The target is a 4Fe-4S Wbl-type domain-containing protein from Streptomyces.

Target sequence: MSNYTGAVPESKRKPDWRTQAACRADSVKPDEMFPDNNEHGIAHAKAICASCPVAMACLQHALLTGDNEHGIRGGLKPAERRAVAKIVRDRHRSEQAVTAAMQQVLYPATARRSLRDVWEEHTYPMPDGHLGWNGSLTFSWRGHSYAPKRTSFALDRGHDPEGIVRRTCPVVECVHPLHLEDNAERKQRVAAKQQKTAA

Starting minibinder sequence: SAREIVKAFEKAKEEYKGDQEKLAKEFKKIFAKFGFDLSDYDTDPYDLAQDLFARLFDIVNRSGDDMSDEEIYEAFKKAIAQ

Co-folded model of the target and the binder:
Amino acid sequence: MSNYTGAVPESKRKPDWRTQAACRADSVKPDEMFPDNNEHGIAHAKAICASCPVAMACLQHALLTGDNEHGIRGGLKPAERRAVAKIVRDRHRSEQAVTAAMQQVLYPATARRSLRDVWEEHTYPMPDGHLGWNGSLTFSWRGHSYAPKRTSFALDRGHDPEGIVRRTCPVVECVHPLHLEDNAERKQRVAAKQQKTAA
Amino acid sequence: SAREIVKAFEKAKEEYKGDQEKLAKEFKKIFAKFGFDLSDYDTDPYDLAQDLFARLFDIVNRSGDDMSDEEIYEAFKKAIAQ
Repeated sequence: MSNYTGAVPESKRKPDWRTQAACRADSVKPDEMFPDNNEHGIAHAKAICASCPVAMACLQHALLTGDNEHGIRGGLKPAERRAVAKIVRDRHRSEQAVTAAMQQVLYPATARRSLRDVWEEHTYPMPDGHLGWNGSLTFSWRGHSYAPKRTSFALDRGHDPEGIVRRTCPVVECVHPLHLEDNAERKQRVAAKQQKTAA
Repeated sequence: SAREIVKAFEKAKEEYKGDQEKLAKEFKKIFAKFGFDLSDYDTDPYDLAQDLFARLFDIVNRSGDDMSDEEIYEAFKKAIAQ
């Protein structure tokens, strides 16, 4: 169920990105993208960039040219662009590298940790192969809220669960992915049990 | 509506932080107020409430200001019907 800030697909590497910029719309005055230290103006400009289909290309260009002096570019204010530039200065400014640096700058508490890393920090080994959860009802990663068991399932299976994720073992706090099933897996288990005729 | 459900869950989560049994009881009460009887599911009430709260909170967070409370409520009803 987790969403990452999306990387632009390879098919969108067109050279004329500036003509598609959301800040070039007739409804956007040029000075709206230069709010200085105005919190409301910054949030407004960032919202424009959030809807922009070429925000990544815009940011990459600003980083390449060192244009980190004024205005909101690619959803980042000047200080944020300078911080991103420090992170990627010795690397290619690939979309992947820039996206990772943006996440680190915007969400420093969890930027270097994957969803799996954060999930695992709340786990502890238990007897008989169970994996306990010592955290809250939910946990946060990159501004999204996650359920421990749904996350365990998704990380292990590589896809979102269908319906409710249920524990199949008696240990209440267990989040071990092999002790979890979604609705689809439960149907398969029931069907397999009926075919076996003897368990 | 849906945003009231989310606010009630957030309040309960903070008030009963670390007490899974009290959280499960409060979650059952909140869902019952909105017509969802969690006791009908063959699942531990804490696990069920955890799963449903996470999905509702995720729906509200994804919707931003684009969905009405009624649309969020209907999306939640579809999610729990599975």

All structures and binding changes described here are computed predictions, not measurements.

## Variant 1: position 54

What does A to T at position 54, in the binder's third helix, do?

Result: It ranks worse than the starting design, which remains the baseline. Threonine adds a hydroxyl and a branch, but neither design is placed reliably on the target, so contacts cannot explain the drop.

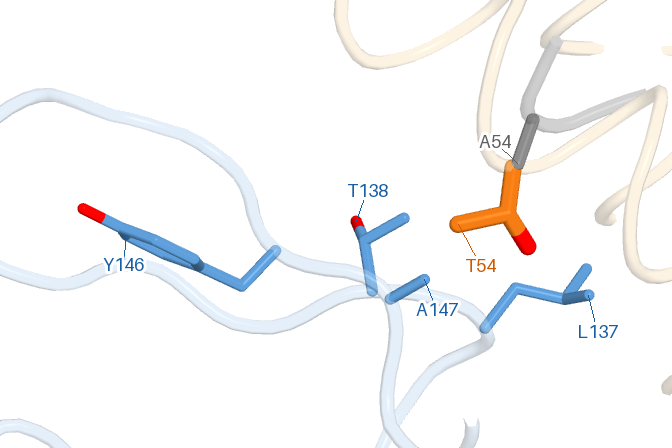
A to T at position 54 near target Y146 and A147, with the old side chain gray, the new one orange and target residues blue. These views use one predicted model apiece and draw its polar contacts as dashes; some don't hold up in repeat predictions, and the text doesn't count them.

## Variant 2: position 47

Does D to E at position 47, also in helix 3, help?

Result: The mutation is predicted to diminish binding and is dropped. Glutamate carries the same charge one carbon farther out, but its partners, if any, are uncertain.

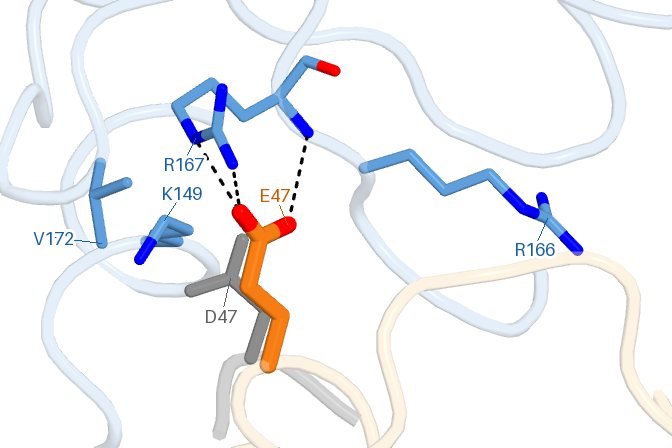
D to E at position 47, with target K149, R166 and R167.

## Variant 3: position 47

What about D to G at position 47?

Result: This scores below the baseline. Glycine removes the charge and tends to loosen helices; either might matter, though there is no dependable pose to check.

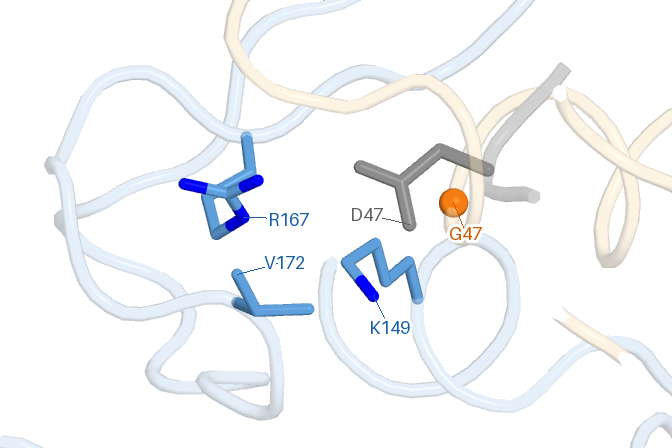
D to G at position 47, with target K149, R167 and V172.

## Variant 4: position 57

How does F to Q at position 57, in helix 3, fare?

Result: It ranks about level with the baseline, and F57 stays. An aromatic ring becomes a polar amide, and the binder's placement remains unresolved.

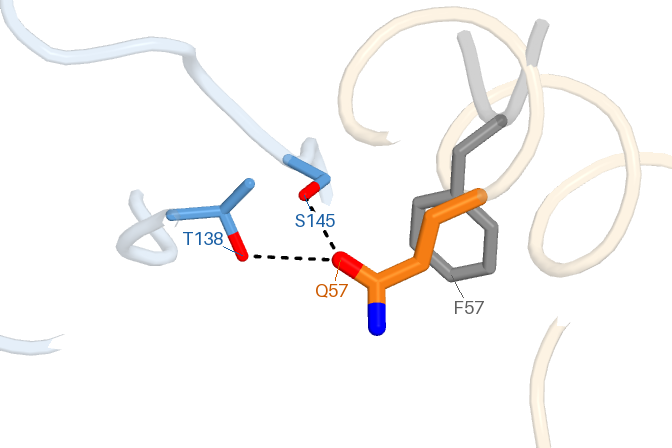
F to Q at position 57, with target T138 and S145.

## Variant 5: positions 42 and 51

What follows from D to W at position 42, in a loop, plus D to Y at position 51, in helix 3?

Result: The pair is predicted to destabilize the complex. Two acids become bulky aromatics, but without a trustworthy pose the cause is unknown.

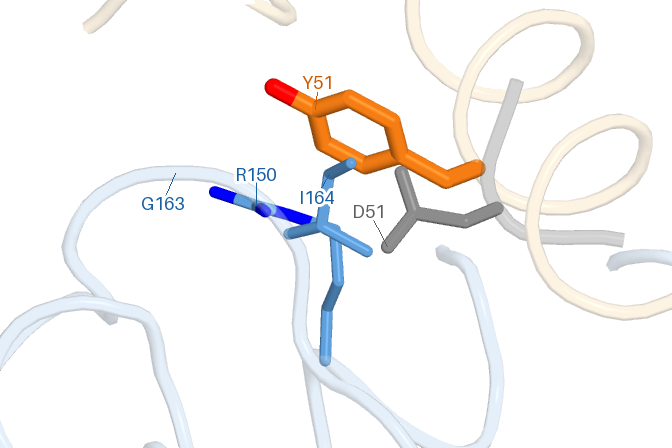
D to Y at position 51 near target R150 and I164, with the old binder laid onto the new pose.

## Variant 6: positions 42 and 57

How about D to A at position 42 with F to I at position 57?

Result: The variant ranks worse, so the starting design is still the baseline. The loop loses a charge and the helix a ring, with no reliable contacts to interpret.

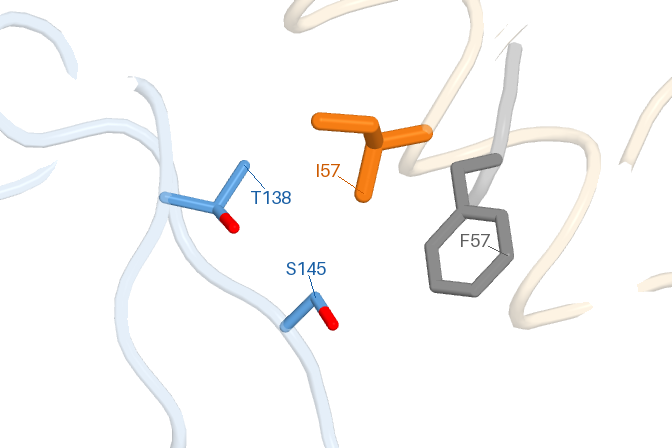
F to I at position 57, with target T138 and S145.

## Variant 7: positions 53 and 58

What happens with F to V at position 53 and D to N at position 58, both in helix 3?

Result: This ranks far better and becomes the baseline. The binder, previously without a clear placement, now docks confidently. Its V53 rests against target T138, while N58 lies against target S145 and hydrogen-bonds to that residue's backbone.

The smaller valine may let the helix approach, and asparagine can donate a hydrogen bond where aspartate normally cannot. Neither mutation is tested alone, so the credit belongs to the pair.

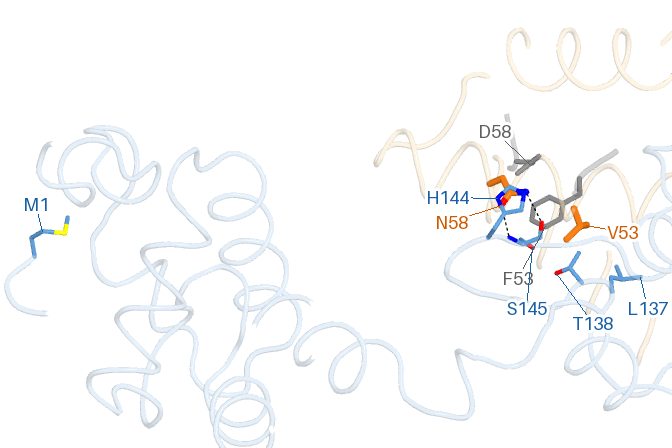
F to V at position 53 and D to N at position 58, with target L137, T138, H144 and S145.

## Variant 8: positions 50 and 51

What is the effect of Q to D at position 50 and D to E at position 51, in helix 3?

Result: The variant scores below the new baseline. Binder Q50 hydrogen-bonds to the backbones of target L137 and K149 and touches L137, A147 and P148; D50 offers only a salt bridge to K149. Binder E51 keeps the contacts with target R150 and I164 and adds a hydrogen bond to the V165 backbone, while binder D47 gains a salt bridge to target R167. Losing glutamine's network plausibly outweighs these gains.

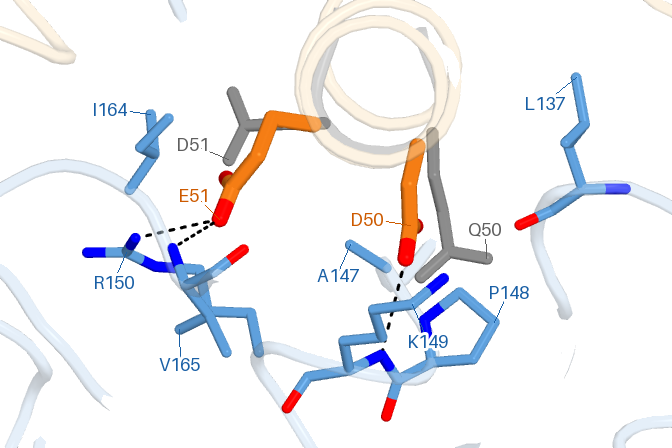
Q to D at position 50 and D to E at position 51 near target L137, K149 and R150, with the old binder overlaid on the new pose.

## Variant 9: position 55

Binder R55, in helix 3, sits near the like-charged target R150. What does R to Y at position 55 do?

Result: It is predicted to diminish binding sharply, so R55 stays. Tyrosine removes the charge and meets target G163 and I164, but the binder shifts. Its D47 and D51 gain salt bridges, while E10, K13 and Q20 lose contacts with target S136, L137 and P170, respectively. The rearrangement may cost more than relieving the repulsion saves.

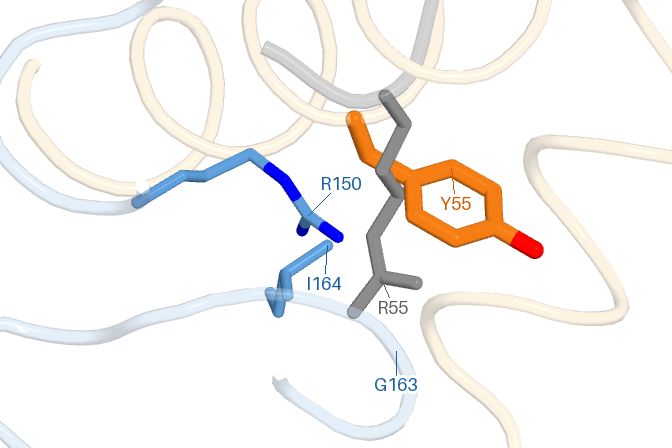
R to Y at position 55 near target R150, G163 and I164, with the old binder overlaid on the new pose.

## Variant 10: position 54

With V53 and N58 now in the binder, how does A to T at position 54 fare?

Result: It is predicted to stabilize the complex and joins the baseline. Alanine touches only target A147, whereas threonine spans S145, Y146 and A147. Binder K13 and D47 also gain contacts with target S136 and R166, respectively. The same mutation ranks worse in variant 1, suggesting that the extra bulk pays only once the helix is seated against this strand.

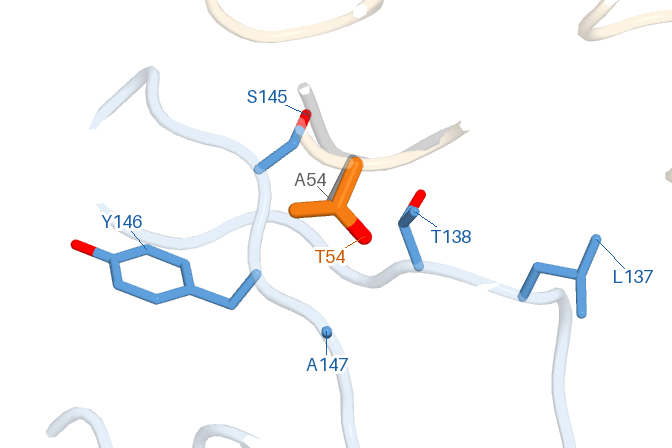
A to T at position 54, with target S145, Y146 and A147.

## Variant 11: position 60

Does V to M at position 60, in helix 3, matter?

Result: It scores above the baseline and is carried forward. Neither side chain consistently touches the target. Elsewhere, binder K17 gains a hydrogen bond to target N134, and binder G18 and L23 engage target E173, while the binder's Q20 and F57 lose contacts with target P170 and S145. The effect seems indirect, perhaps through methionine's greater helix preference or altered internal packing.

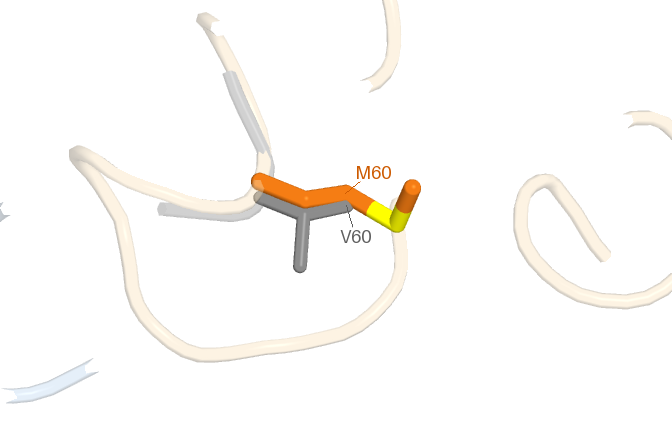
V to M at position 60, with the old binder overlaid on the new pose and no target residue close enough to draw.

## Variant 12: positions 10 and 50

What comes of E to I at position 10, in helix 1, with Q to D at position 50?

Result: The pair ranks far worse. Binder E10 contacts target S136 and L137 and hydrogen-bonds to the L137 backbone; isoleucine only grazes L137. Binder D50 again trades glutamine's network for a salt bridge to target K149, and the pose moves. Both mutations remove bonds to the same target loop, which may explain the large drop.

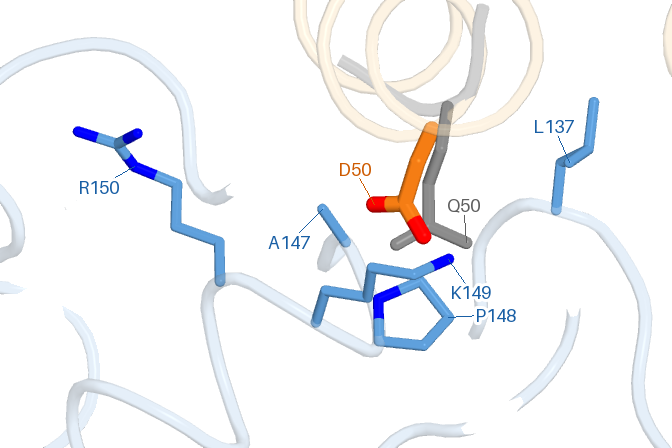
Q to D at position 50, with target L137, A147, P148 and K149.

## Variant 13: position 4

How does E to D at position 4, in helix 1, compare?

Result: Predicted binding is essentially unchanged, and E4 stays. Both residues are acidic, and neither makes lasting contact with the target.

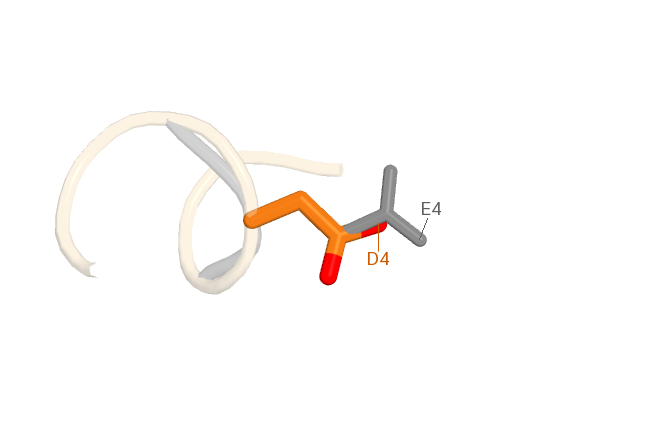
E to D at position 4, with the old binder overlaid on the new pose and no target residue within drawing range.

## Variant 14: positions 3 and 61

What about R to M at position 3, in helix 1, with N to K at position 61, in helix 3?

Result: Together they are predicted to destabilize the complex greatly. Position 3 has no stable target contact either way. Binder N61 brushes target S145, K61 brushes target G143 and H144, and binder G18 loses its backbone hydrogen bond to target E173. These small changes do not account for so large a drop.

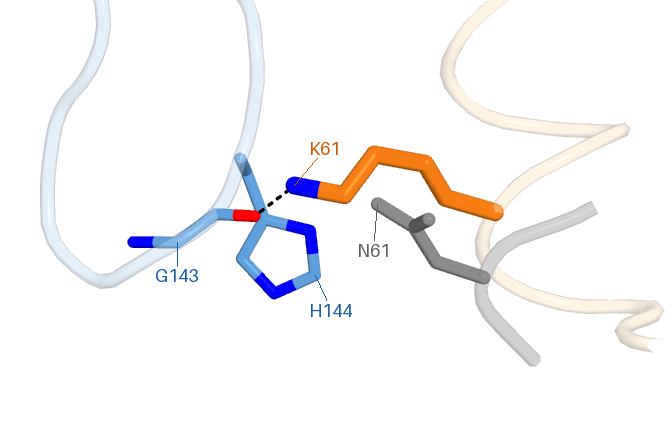
N to K at position 61 near target G143 and H144, with the old binder overlaid on the new pose.

## Variant 15: position 54

What does T to Q at position 54 do?

Result: It scores about the same, so T54 stays. Glutamine keeps contact with target Y146 and A147, gives up S145 and hydrogen-bonds to the A147 backbone. Binder V53 and F57 gain packing, while G18 loses its bond to target E173. Gains and losses appear to cancel.

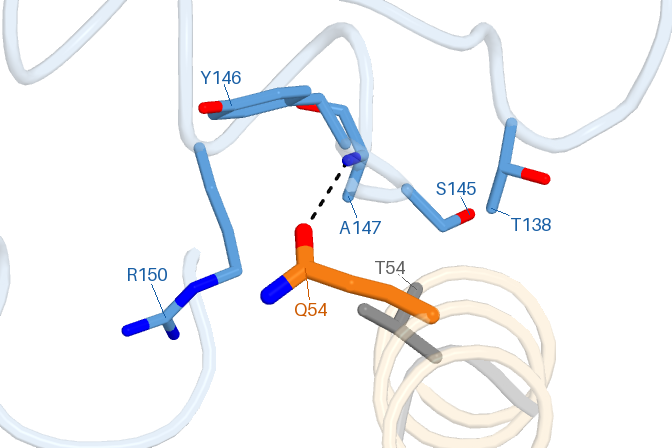
T to Q at position 54, with target S145, Y146 and A147.

## Variant 16: position 3

How does R to S at position 3 fare?

Result: It ranks worse and is not kept. Neither residue steadily engages the target, so contacts give no explanation. Both variants that replace binder R3 lose ground, hinting that it supports the fold or charge balance.

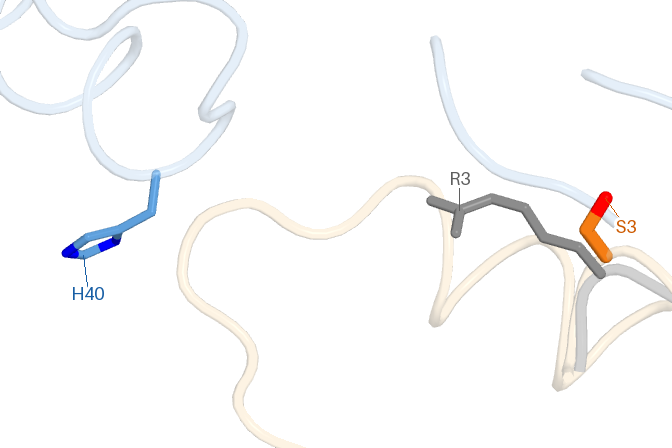
R to S at position 3, with target H40.

## The best design

Variant 11 is the overall best and ranks far better than the start, with a confidently modelled interface. Its new residues are V53, T54, N58 and M60, all in helix 3.

Final sequence: SAREIVKAFEKAKEEYKGDQEKLAKEFKKIFAKFGFDLSDYDTDPYDLAQDLVTRLFNIMNRSGDDMSDEEIYEAFKKAIAQ

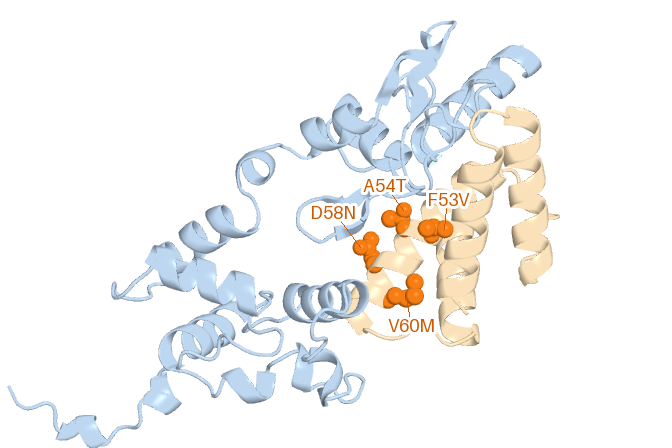
The final complex, with the target pale blue, the binder pale orange and side chains that differ from the start as orange spheres.

## What the target wants

The predictions favor a binder whose third helix lies along target residues 145 to 149, with neutral amides, Q50 and N58, bonding to the target's backbone. They favor a small hydrophobic V53 together with N58 and, in that setting, threonine or glutamine at 54 and methionine at 60.

Around this core, binder F9, E10, K13, F27 and Y46 surround target L137, with E10 also bonding to its backbone. The binder's acidic D44 and D47 pair with target R167 and K149, and its Q20 bonds to the backbone of target V172 and E173. Most of these roles are modelled without being individually tested.

The predictions disfavor trading backbone hydrogen bonds for a salt bridge at binder position 50 or a hydrophobic side chain at 10, though both appear only in paired mutations. They also argue against tyrosine at 55 and against replacing binder R3, despite its lack of steady target contact.